# Reshaping a nanobody against a bacterial DUF2007 protein

The starting design was a 123-residue nanobody with no reliably placed position on its target, a bacterial DUF2007 domain-containing protein. The structures here were computed, and every effect on binding is a prediction drawn from them.

Target sequence: MREKTNWINLFKTTNRIEAYQILSLLESNGIKFIPLDKIDSSYNNFGYFEVLVSEKNYIKANSIVTEFKKSG

Starting nanobody: EVQLLESGGGEVQPGGSLRLSCAASGFTSRIYDSSWYRQAPGKQREWVSIITEGGSTDYAESVKGRFTISRDNAKNTLYLQMSSLRAEDTAVYYCARRAGEEDGDFIQYTLYWGQGTLVTVKP

In silico complex, binder last:
Amino acid sequence: MREKTNWINLFKTTNRIEAYQILSLLESNGIKFIPLDKIDSSYNNFGYFEVLVSEKNYIKANSIVTEFKKSG
Amino acid sequence: EVQLLESGGGEVQPGGSLRLSCAASGFTSRIYDSSWYRQAPGKQREWVSIITEGGSTDYAESVKGRFTISRDNAKNTLYLQMSSLRAEDTAVYYCARRAGEEDGDFIQYTLYWGQGTLVTVKP
Repeated sequence: MREKTNWINLFKTTNRIEAYQILSLLESNGIKFIPLDKIDSSYNNFGYFEVLVSEKNYIKANSIVTEFKKSG
Repeated sequence: EVQLLESGGGEVQPGGSLRLSCAASGFTSRIYDSSWYRQAPGKQREWVSIITEGGSTDYAESVKGRFTISRDNAKNTLYLQMSSLRAEDTAVYYCARRAGEEDGDFIQYTLYWGQGTLVTVKP
């Protein structure tokens, strides 16, 4: 049975290096994500690196971000 | 303590109406949106409706024209008005809120869930 996949915003940041560090952690934990790198955009509502994850992975992914920020 | 508490579920005949409520408490972060989801027996949880911080709404195709999401910010309460109910609407209904924790230019989003309220549409 095919189920709809809901993608949920996990975090956004203006710091591309920090974003890639978190993405590396998500990858090492087998979590798929959608990166939206809009840091260099000149439009309103842009200028952020945004990352989405599926609803199924959200709790684990959010925990990874929380631990990363605490370590920081 | 952050809490979301649904109410208003019950048994109803086909074609009937119910209004679900979701009372929120303990939130100190910015709320980006509020949503309703549902889970029928033996199925995965599915999205039903959303209302954004700015008041924009959207609905799953299966409920458009029958369900209306709304909120009362003074009561910190989310609503789902359901009408023209069908057997396939039978499910546990959950409310959810997406909050954000800001740390300078970094925002971490958190999705909070309620415990659910059962809606049964009799055959």

Numbering runs sequentially along each chain, with no antibody scheme. Each candidate made substitutions in the template, the best nanobody so far, and was compared with it.

## 1. D105T and F106E

These substitutions removed a negative charge from the nanobody's CDR3 loop and put another in place of the neighboring aromatic ring. The pair was predicted to diminish binding. Neither design had a dependable pose, so contacts could not explain why.

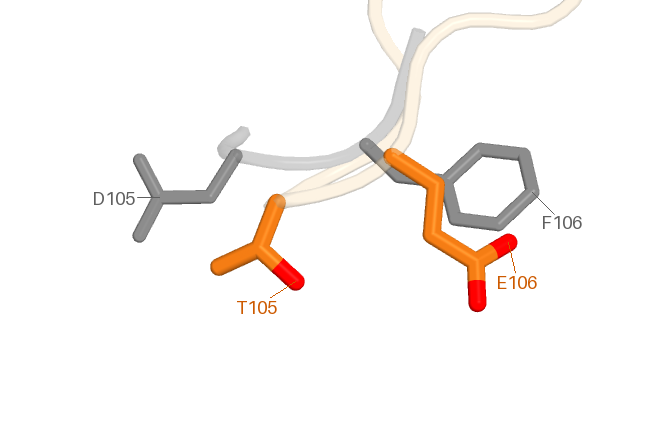
F106E and D105T with the old binder overlaid on the new pose, old side chains gray and new ones orange; target residues, blue in close-ups, are too distant to appear. Each close-up shows one of several predicted models, with close polar atoms joined by dashes; the text counts only contacts that most of the models share.

## 2. D105Y, Q108V and Y109L

This candidate added a ring at 105 and placed aliphatic side chains at 108 and 109, none of which had assignable contacts. It was predicted to bind worse. The more hydrophobic loop found no definite site.

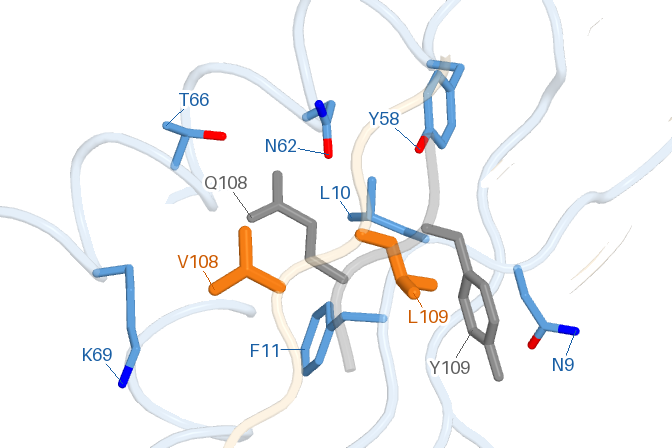
Y109L and Q108V near target residues including Leu10, Phe11, Tyr58 and Asn62.

## 3. R98Y and L111D

Near the two ends of CDR3, arginine became tyrosine and leucine became aspartate. Predicted binding diminished. The loop was now more negative, and its placement remained uncertain.

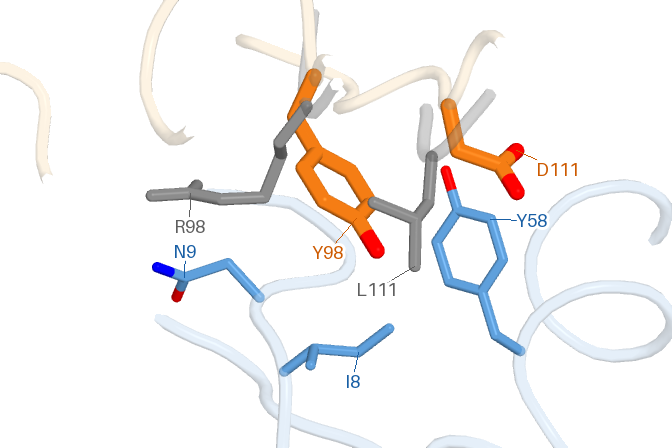
L111D and R98Y with target Ile8, Asn9 and Tyr58.

## 4. D105S, F106Y and Y109F

Serine replaced an acid, while one ring gained a hydroxyl and another lost one. Together they were predicted to diminish binding, again without a trustworthy interface to interpret.

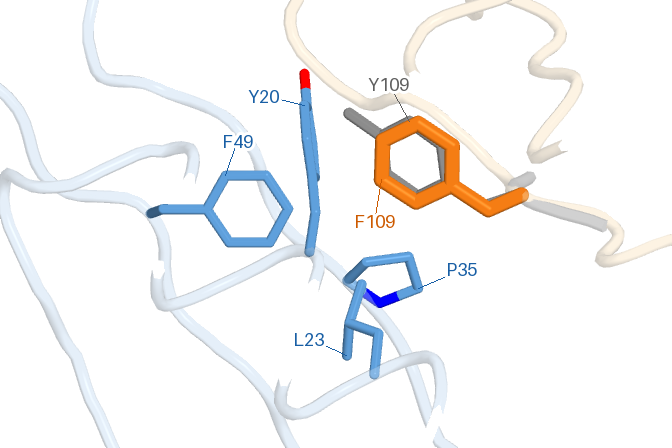
Y109F near target Tyr20, Leu23, Pro35 and Phe49, with the old binder overlaid on the new pose.

## 5. F106L, Q108D and Y109N

Two CDR3 rings gave way to smaller side chains, with an acid introduced between them. The result was predicted to bind worse, and its position stayed unresolved.

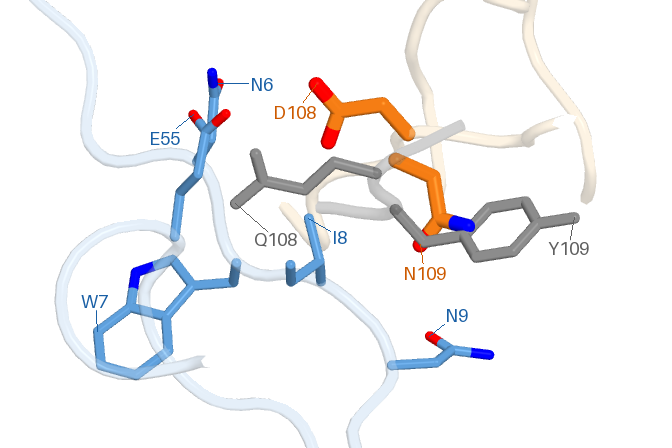
Y109N and Q108D near target Asn6 through Asn9 and Glu55, with the old binder overlaid on the new pose.

## 6. F106D, I107E and Y109T

Here two acids and a threonine replaced three largely hydrophobic residues. Worse binding was predicted, and no clear docking arrangement emerged.

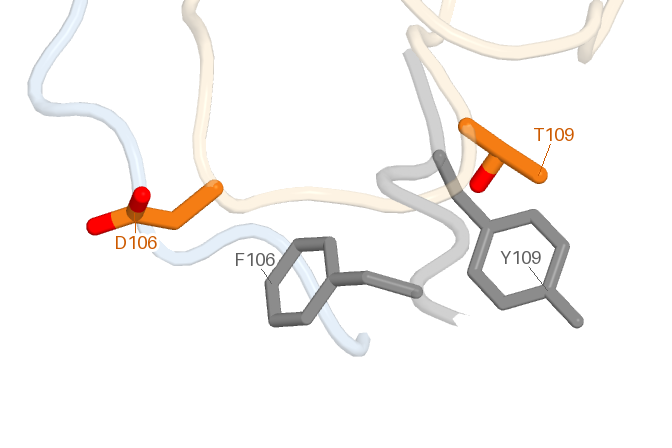
Y109T and F106D, with the old binder overlaid on the new pose and no target residue within range.

## 7. R30S, S56G and Q108P

This set removed a CDR1 charge, put flexible glycine in CDR2 and put rigid proline in CDR3. It was predicted to diminish binding, for reasons the uncertain structure could not reveal.

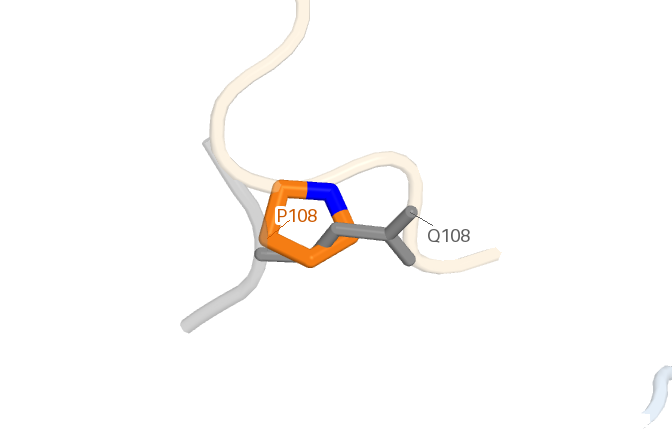
Q108P, with the old binder overlaid on the new pose and no target residue near enough to draw.

## 8. Y109S, T110N and L111I

Three consecutive CDR3 residues changed, most drastically from tyrosine to small serine. The candidate was predicted to bind worse and had no settled pose. The starting design remained the template.

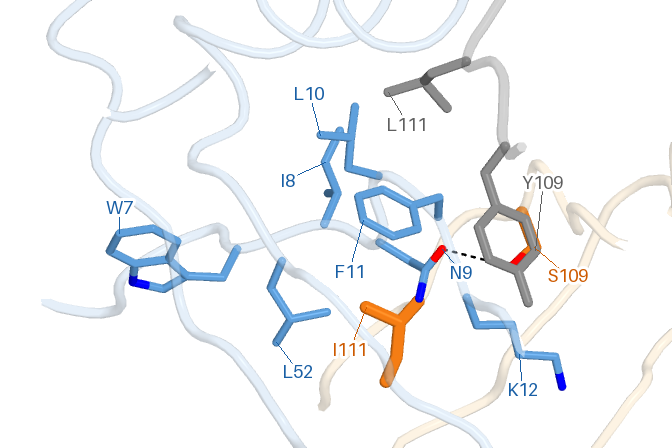
Y109S and L111I beside target Trp7 through Lys12 and Leu52.

## 9. T52Y, G54D, D105G and I107L

CDR2 gained a ring and an acid, while CDR3 traded an acid for glycine and isoleucine for leucine. None of the old residues had established partners. The combination was predicted to boost binding and became the template.

A defined interface appeared. Nanobody Tyr52 lay against target Ile8 and hydrogen-bonded to Glu55, while Asp54 in CDR2 had no consistent partner. The Gly105 backbone bonded to target Thr13 and Thr14, and Leu107 rested on target Lys12, pairing backbones with it.

Such pairing suggests that CDR3 had lined up along the edge of a target strand. Glycine's flexibility or leucine's different branching may have helped, but no substitution was tested alone.

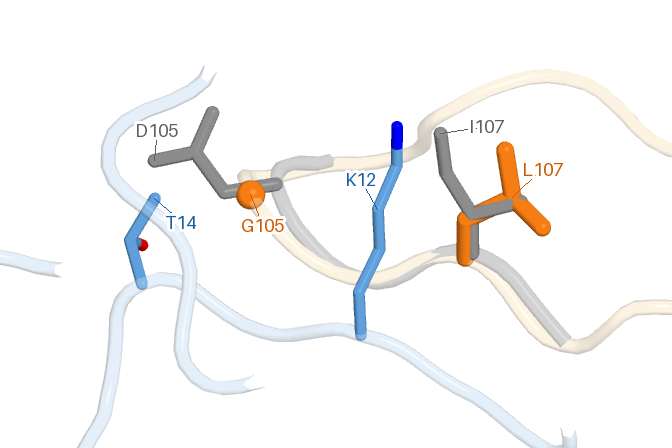
D105G and I107L with target Lys12 and Thr14.

## 10. E102Y and G105H

Nanobody Glu102 had touched and hydrogen-bonded to target Tyr48, while Gly105 held target Thr13 and Thr14 through its backbone. Putting rings at both positions was predicted to diminish binding sharply.

The defined pose disappeared. Losing the Tyr48 bond or crowding the loop near Thr14 could have been responsible.

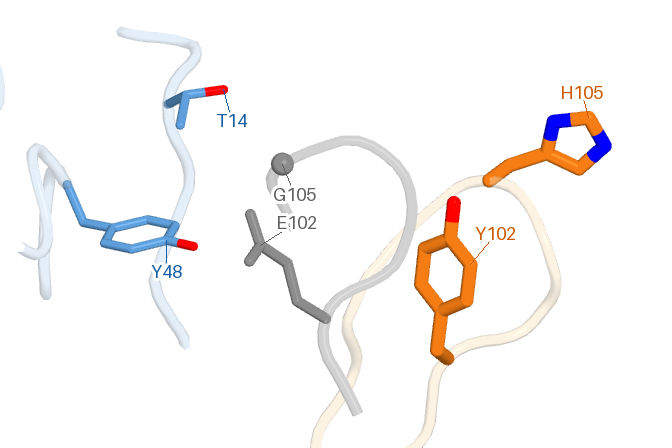
G105H and E102Y overlaid on the template's pose, with target Thr14 and Tyr48.

## 11. R98L, A99V and G105D

Nanobody Arg98 had leaned on target Ile8 and Tyr58 and bonded to the Asn9 backbone. Its neighbor Ala99 had no lasting contact, and Gly105 still engaged the target threonines. This candidate was predicted to bind worse.

Its placement became uncertain. Leucine cannot supply arginine's side-chain hydrogen bond, although that loss could not be separated from the other changes.

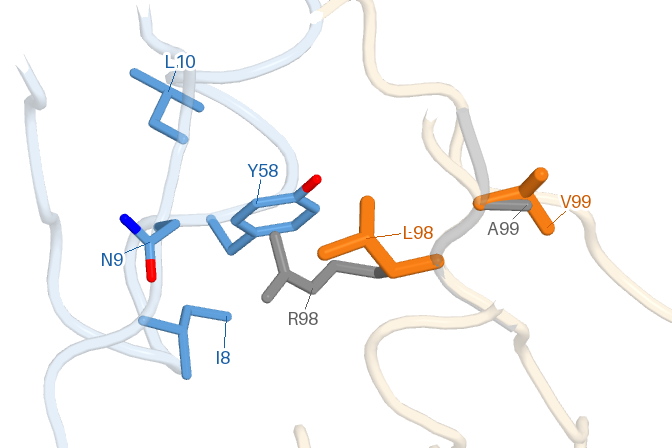
R98L and A99V overlaid on the template's pose, with target Ile8, Asn9, Leu10 and Tyr58.

## 12. E53D, R98W and G105D

Tryptophan replaced the arginine beside target Ile8 and Tyr58, aspartate returned beside target Thr14, and the nanobody's unengaged Glu53 was shortened. Better binding was predicted, making this the template.

Trp98 covered target Ile8 and Tyr58 without the Asn9 bond, so that bond was apparently dispensable here. Asp105 kept the backbone pairing with target Thr14 and added packing and another hydrogen bond there, despite sitting near the like charge of target Glu18.

Elsewhere, nanobody Tyr37 bonded to target Glu55, Tyr109 met target Lys12, and the Leu111 backbone bonded to target Tyr58. Nanobody Asp58 let go of target Asn6, and Glu102 stopped packing against target Tyr48. Since G105D also appeared in candidate 11, its companions probably made the difference.

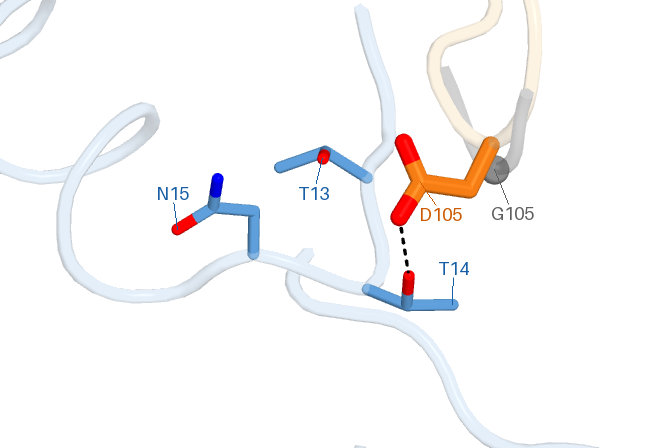
G105D with target Thr13, Thr14 and Asn15.

## 13. Y32F, F106I and Q108I

Nanobody Phe106 had nestled among target Phe11, Thr13, Glu18, Ile22, Val65 and Lys69. Nearby Gln108 hydrogen-bonded to target Asn62 and Thr66 and touched Val65, while CDR1's Tyr32 had no regular partner. The candidate was predicted to bind far worse.

No reliable pose survived. Isoleucine probably filled the pocket between strand and helices less well than a broad ring, and at 108 it could not reproduce glutamine's hydrogen bonds.

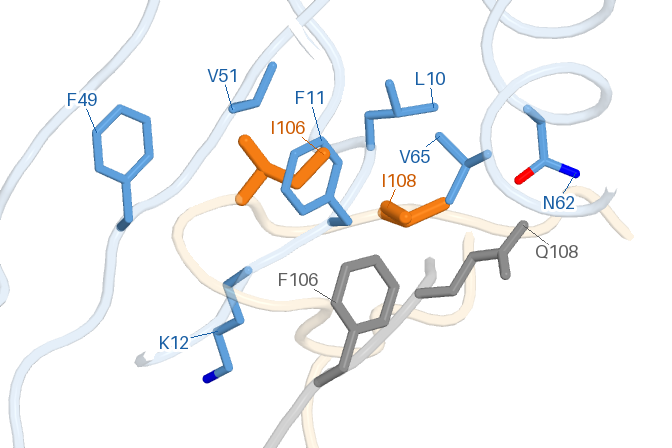
F106I and Q108I overlaid on the template's pose, near target residues including Phe11, Asn62 and Val65.

## 14. W98R and L107I

Arginine returned in place of the tryptophan on target Ile8 and Tyr58, and isoleucine in place of the leucine paired with target Lys12. These reversions were predicted to diminish binding.

Both positions kept those contacts. Arg98 added a salt bridge to target Glu55, Ile107 reached target Tyr48, and nanobody Tyr52 bonded to target Asn6. The contacts did not explain the decline, a reminder that extra interactions need not improve a design.

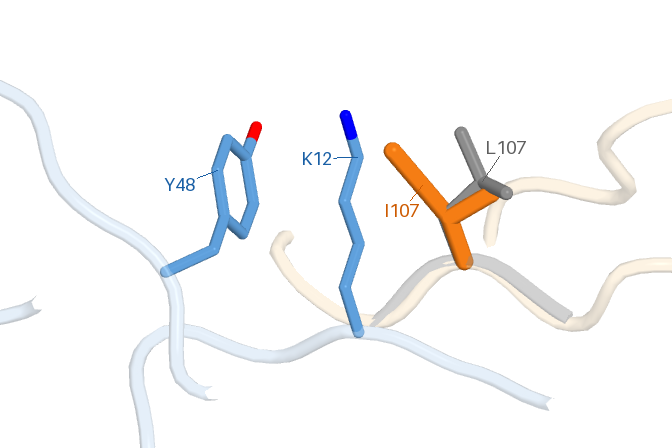
L107I with target Lys12 and Tyr48.

## 15. W98N and A99V

Small, polar asparagine replaced the tryptophan lying against target Ile8 and Tyr58, and valine replaced the unengaged alanine next door. The pair was predicted to boost binding and was carried forward.

Asn98 gave up target Tyr58 but kept Ile8 and restored the bond to the Asn9 backbone. Val99 found no steady partner on the target. Nanobody Trp47 and Ile50 engaged target Asn6, and Leu111 reached target Ile8. Two bonds disappeared, from Tyr37 to target Glu55 and from Gln108 to the target Asn62 backbone.

A compact amide may have let the surfaces settle together, or valine may have steadied the loop.

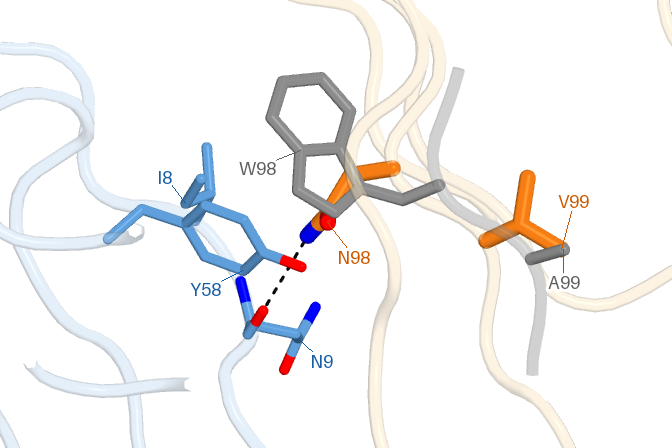
W98N and A99V with target Ile8, Asn9 and Tyr58.

## 16. Y59D, F106Q and L107S

Nanobody Tyr59 had only grazed target Lys4. In CDR3, Phe106 occupied its pocket, while Leu107 paired with the target Lys12 backbone and touched Tyr48. Much worse binding was predicted with the polar replacements.

The nanobody no longer docked clearly. Serine can still form backbone bonds, so lost hydrophobic packing was a likelier cause, consistent with the removal of Phe106 in candidate 13.

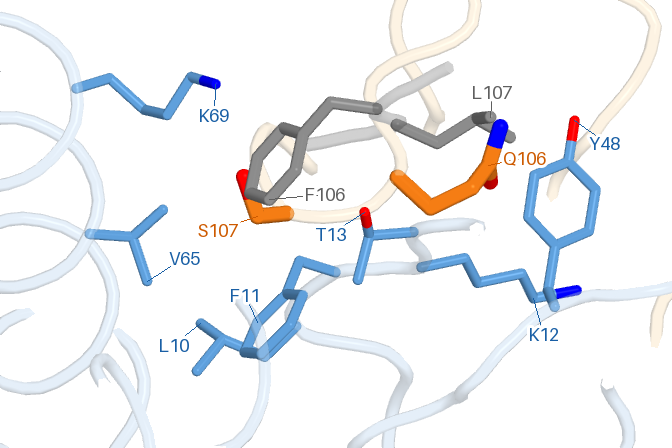
F106Q and L107S overlaid on the template's pose, near target residues including Phe11, Lys12, Tyr48 and Val65.

## 17. N98H, Q108N and L111E

Nanobody Asn98 had bonded to target Asn9, Gln108 to target Asn62 and Thr66, and Leu111 had covered target Ile8 and Tyr58. Changing all three was predicted to diminish binding greatly.

The pose became indeterminate. Glutamate may have been ill suited to the hydrophobic patch, asparagine too short to reach the helix, or histidine poorly aligned with the target backbone.

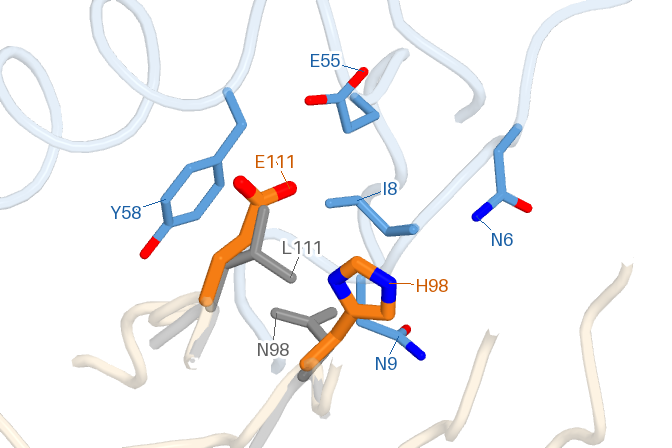
L111E and N98H overlaid on the template's pose, near target residues including Ile8, Asn9, Glu55 and Tyr58.

## 18. D33K, Y109F and L111F

Nanobody Asp33 had bonded to target Asn9. Tyr109 lay along target Asn9 through Lys12 and hydrogen-bonded to that lysine, while Leu111 contacted target Ile8 and Tyr58. This candidate was predicted to bind far worse.

The pose persisted, and Lys33 still bonded to target Asn9. Phe109 kept its packing but lost the bond to target Lys12, and Phe111 lost a backbone bond to target Tyr58. Nanobody Trp47, Tyr52 and Asn98 also shed contacts, although Gly104, Asp105 and Gln108 gained bonds. The missing hydroxyl, added bulk or reversed charge could each have contributed.

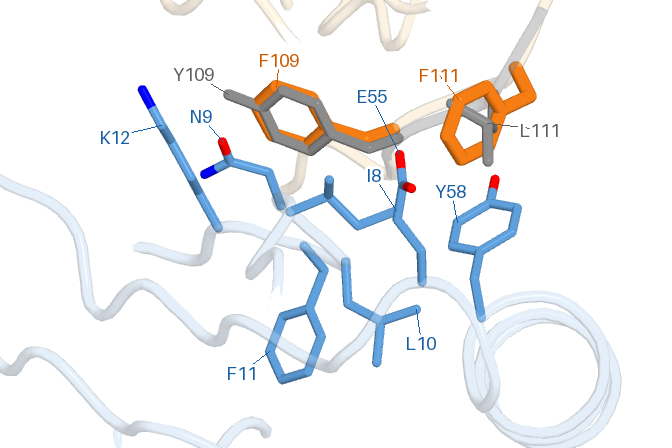
Y109F and L111F with target Ile8 through Lys12, Glu55 and Tyr58.

## The resulting design

Candidate 15 was the best overall, predicted to bind far better than the start, with moderate confidence in its interface. It carried T52Y, E53D, G54D, R98N, A99V and I107L; position 105 had returned to aspartate.

Final nanobody: EVQLLESGGGEVQPGGSLRLSCAASGFTSRIYDSSWYRQAPGKQREWVSIIYDDGSTDYAESVKGRFTISRDNAKNTLYLQMSSLRAEDTAVYYCARNVGEEDGDFLQYTLYWGQGTLVTVKP

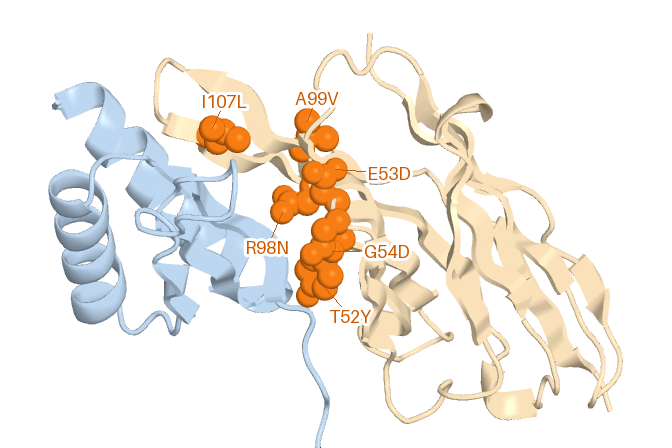
The final complex, with the target pale blue, the nanobody pale orange and side chains differing from the start as orange spheres.

## What this target wants from a binder

The predictions favored a CDR3 running alongside the target's strand, with the backbones of binder positions 105, 107 and 109 paired to target Thr14, Lys12 and Leu10. On that scaffold they favored phenylalanine at 106 for the pocket, leucine at 107, glutamine at 108 to reach the helix, tyrosine at 109 for packing and hydrogen bonding, and leucine at 111 against target Ile8 and Tyr58.

Binder position 98 accepted several chemistries, with asparagine beside Val99 faring best. Outside CDR3, nanobody Ser35, Tyr37, Trp47 and Ile50 surrounded target Asn6, and Tyr52 bonded to the target Trp7 backbone. Nanobody Arg45 and Asp58 formed salt bridges with target Glu55 and Lys4, respectively.

The predictions disfavored combinations that removed the ring at 106, shortened 108, put charge or extra bulk at 111, or placed rings at 102 and 105. Because substitutions always came in groups, each single-position preference remains an inference.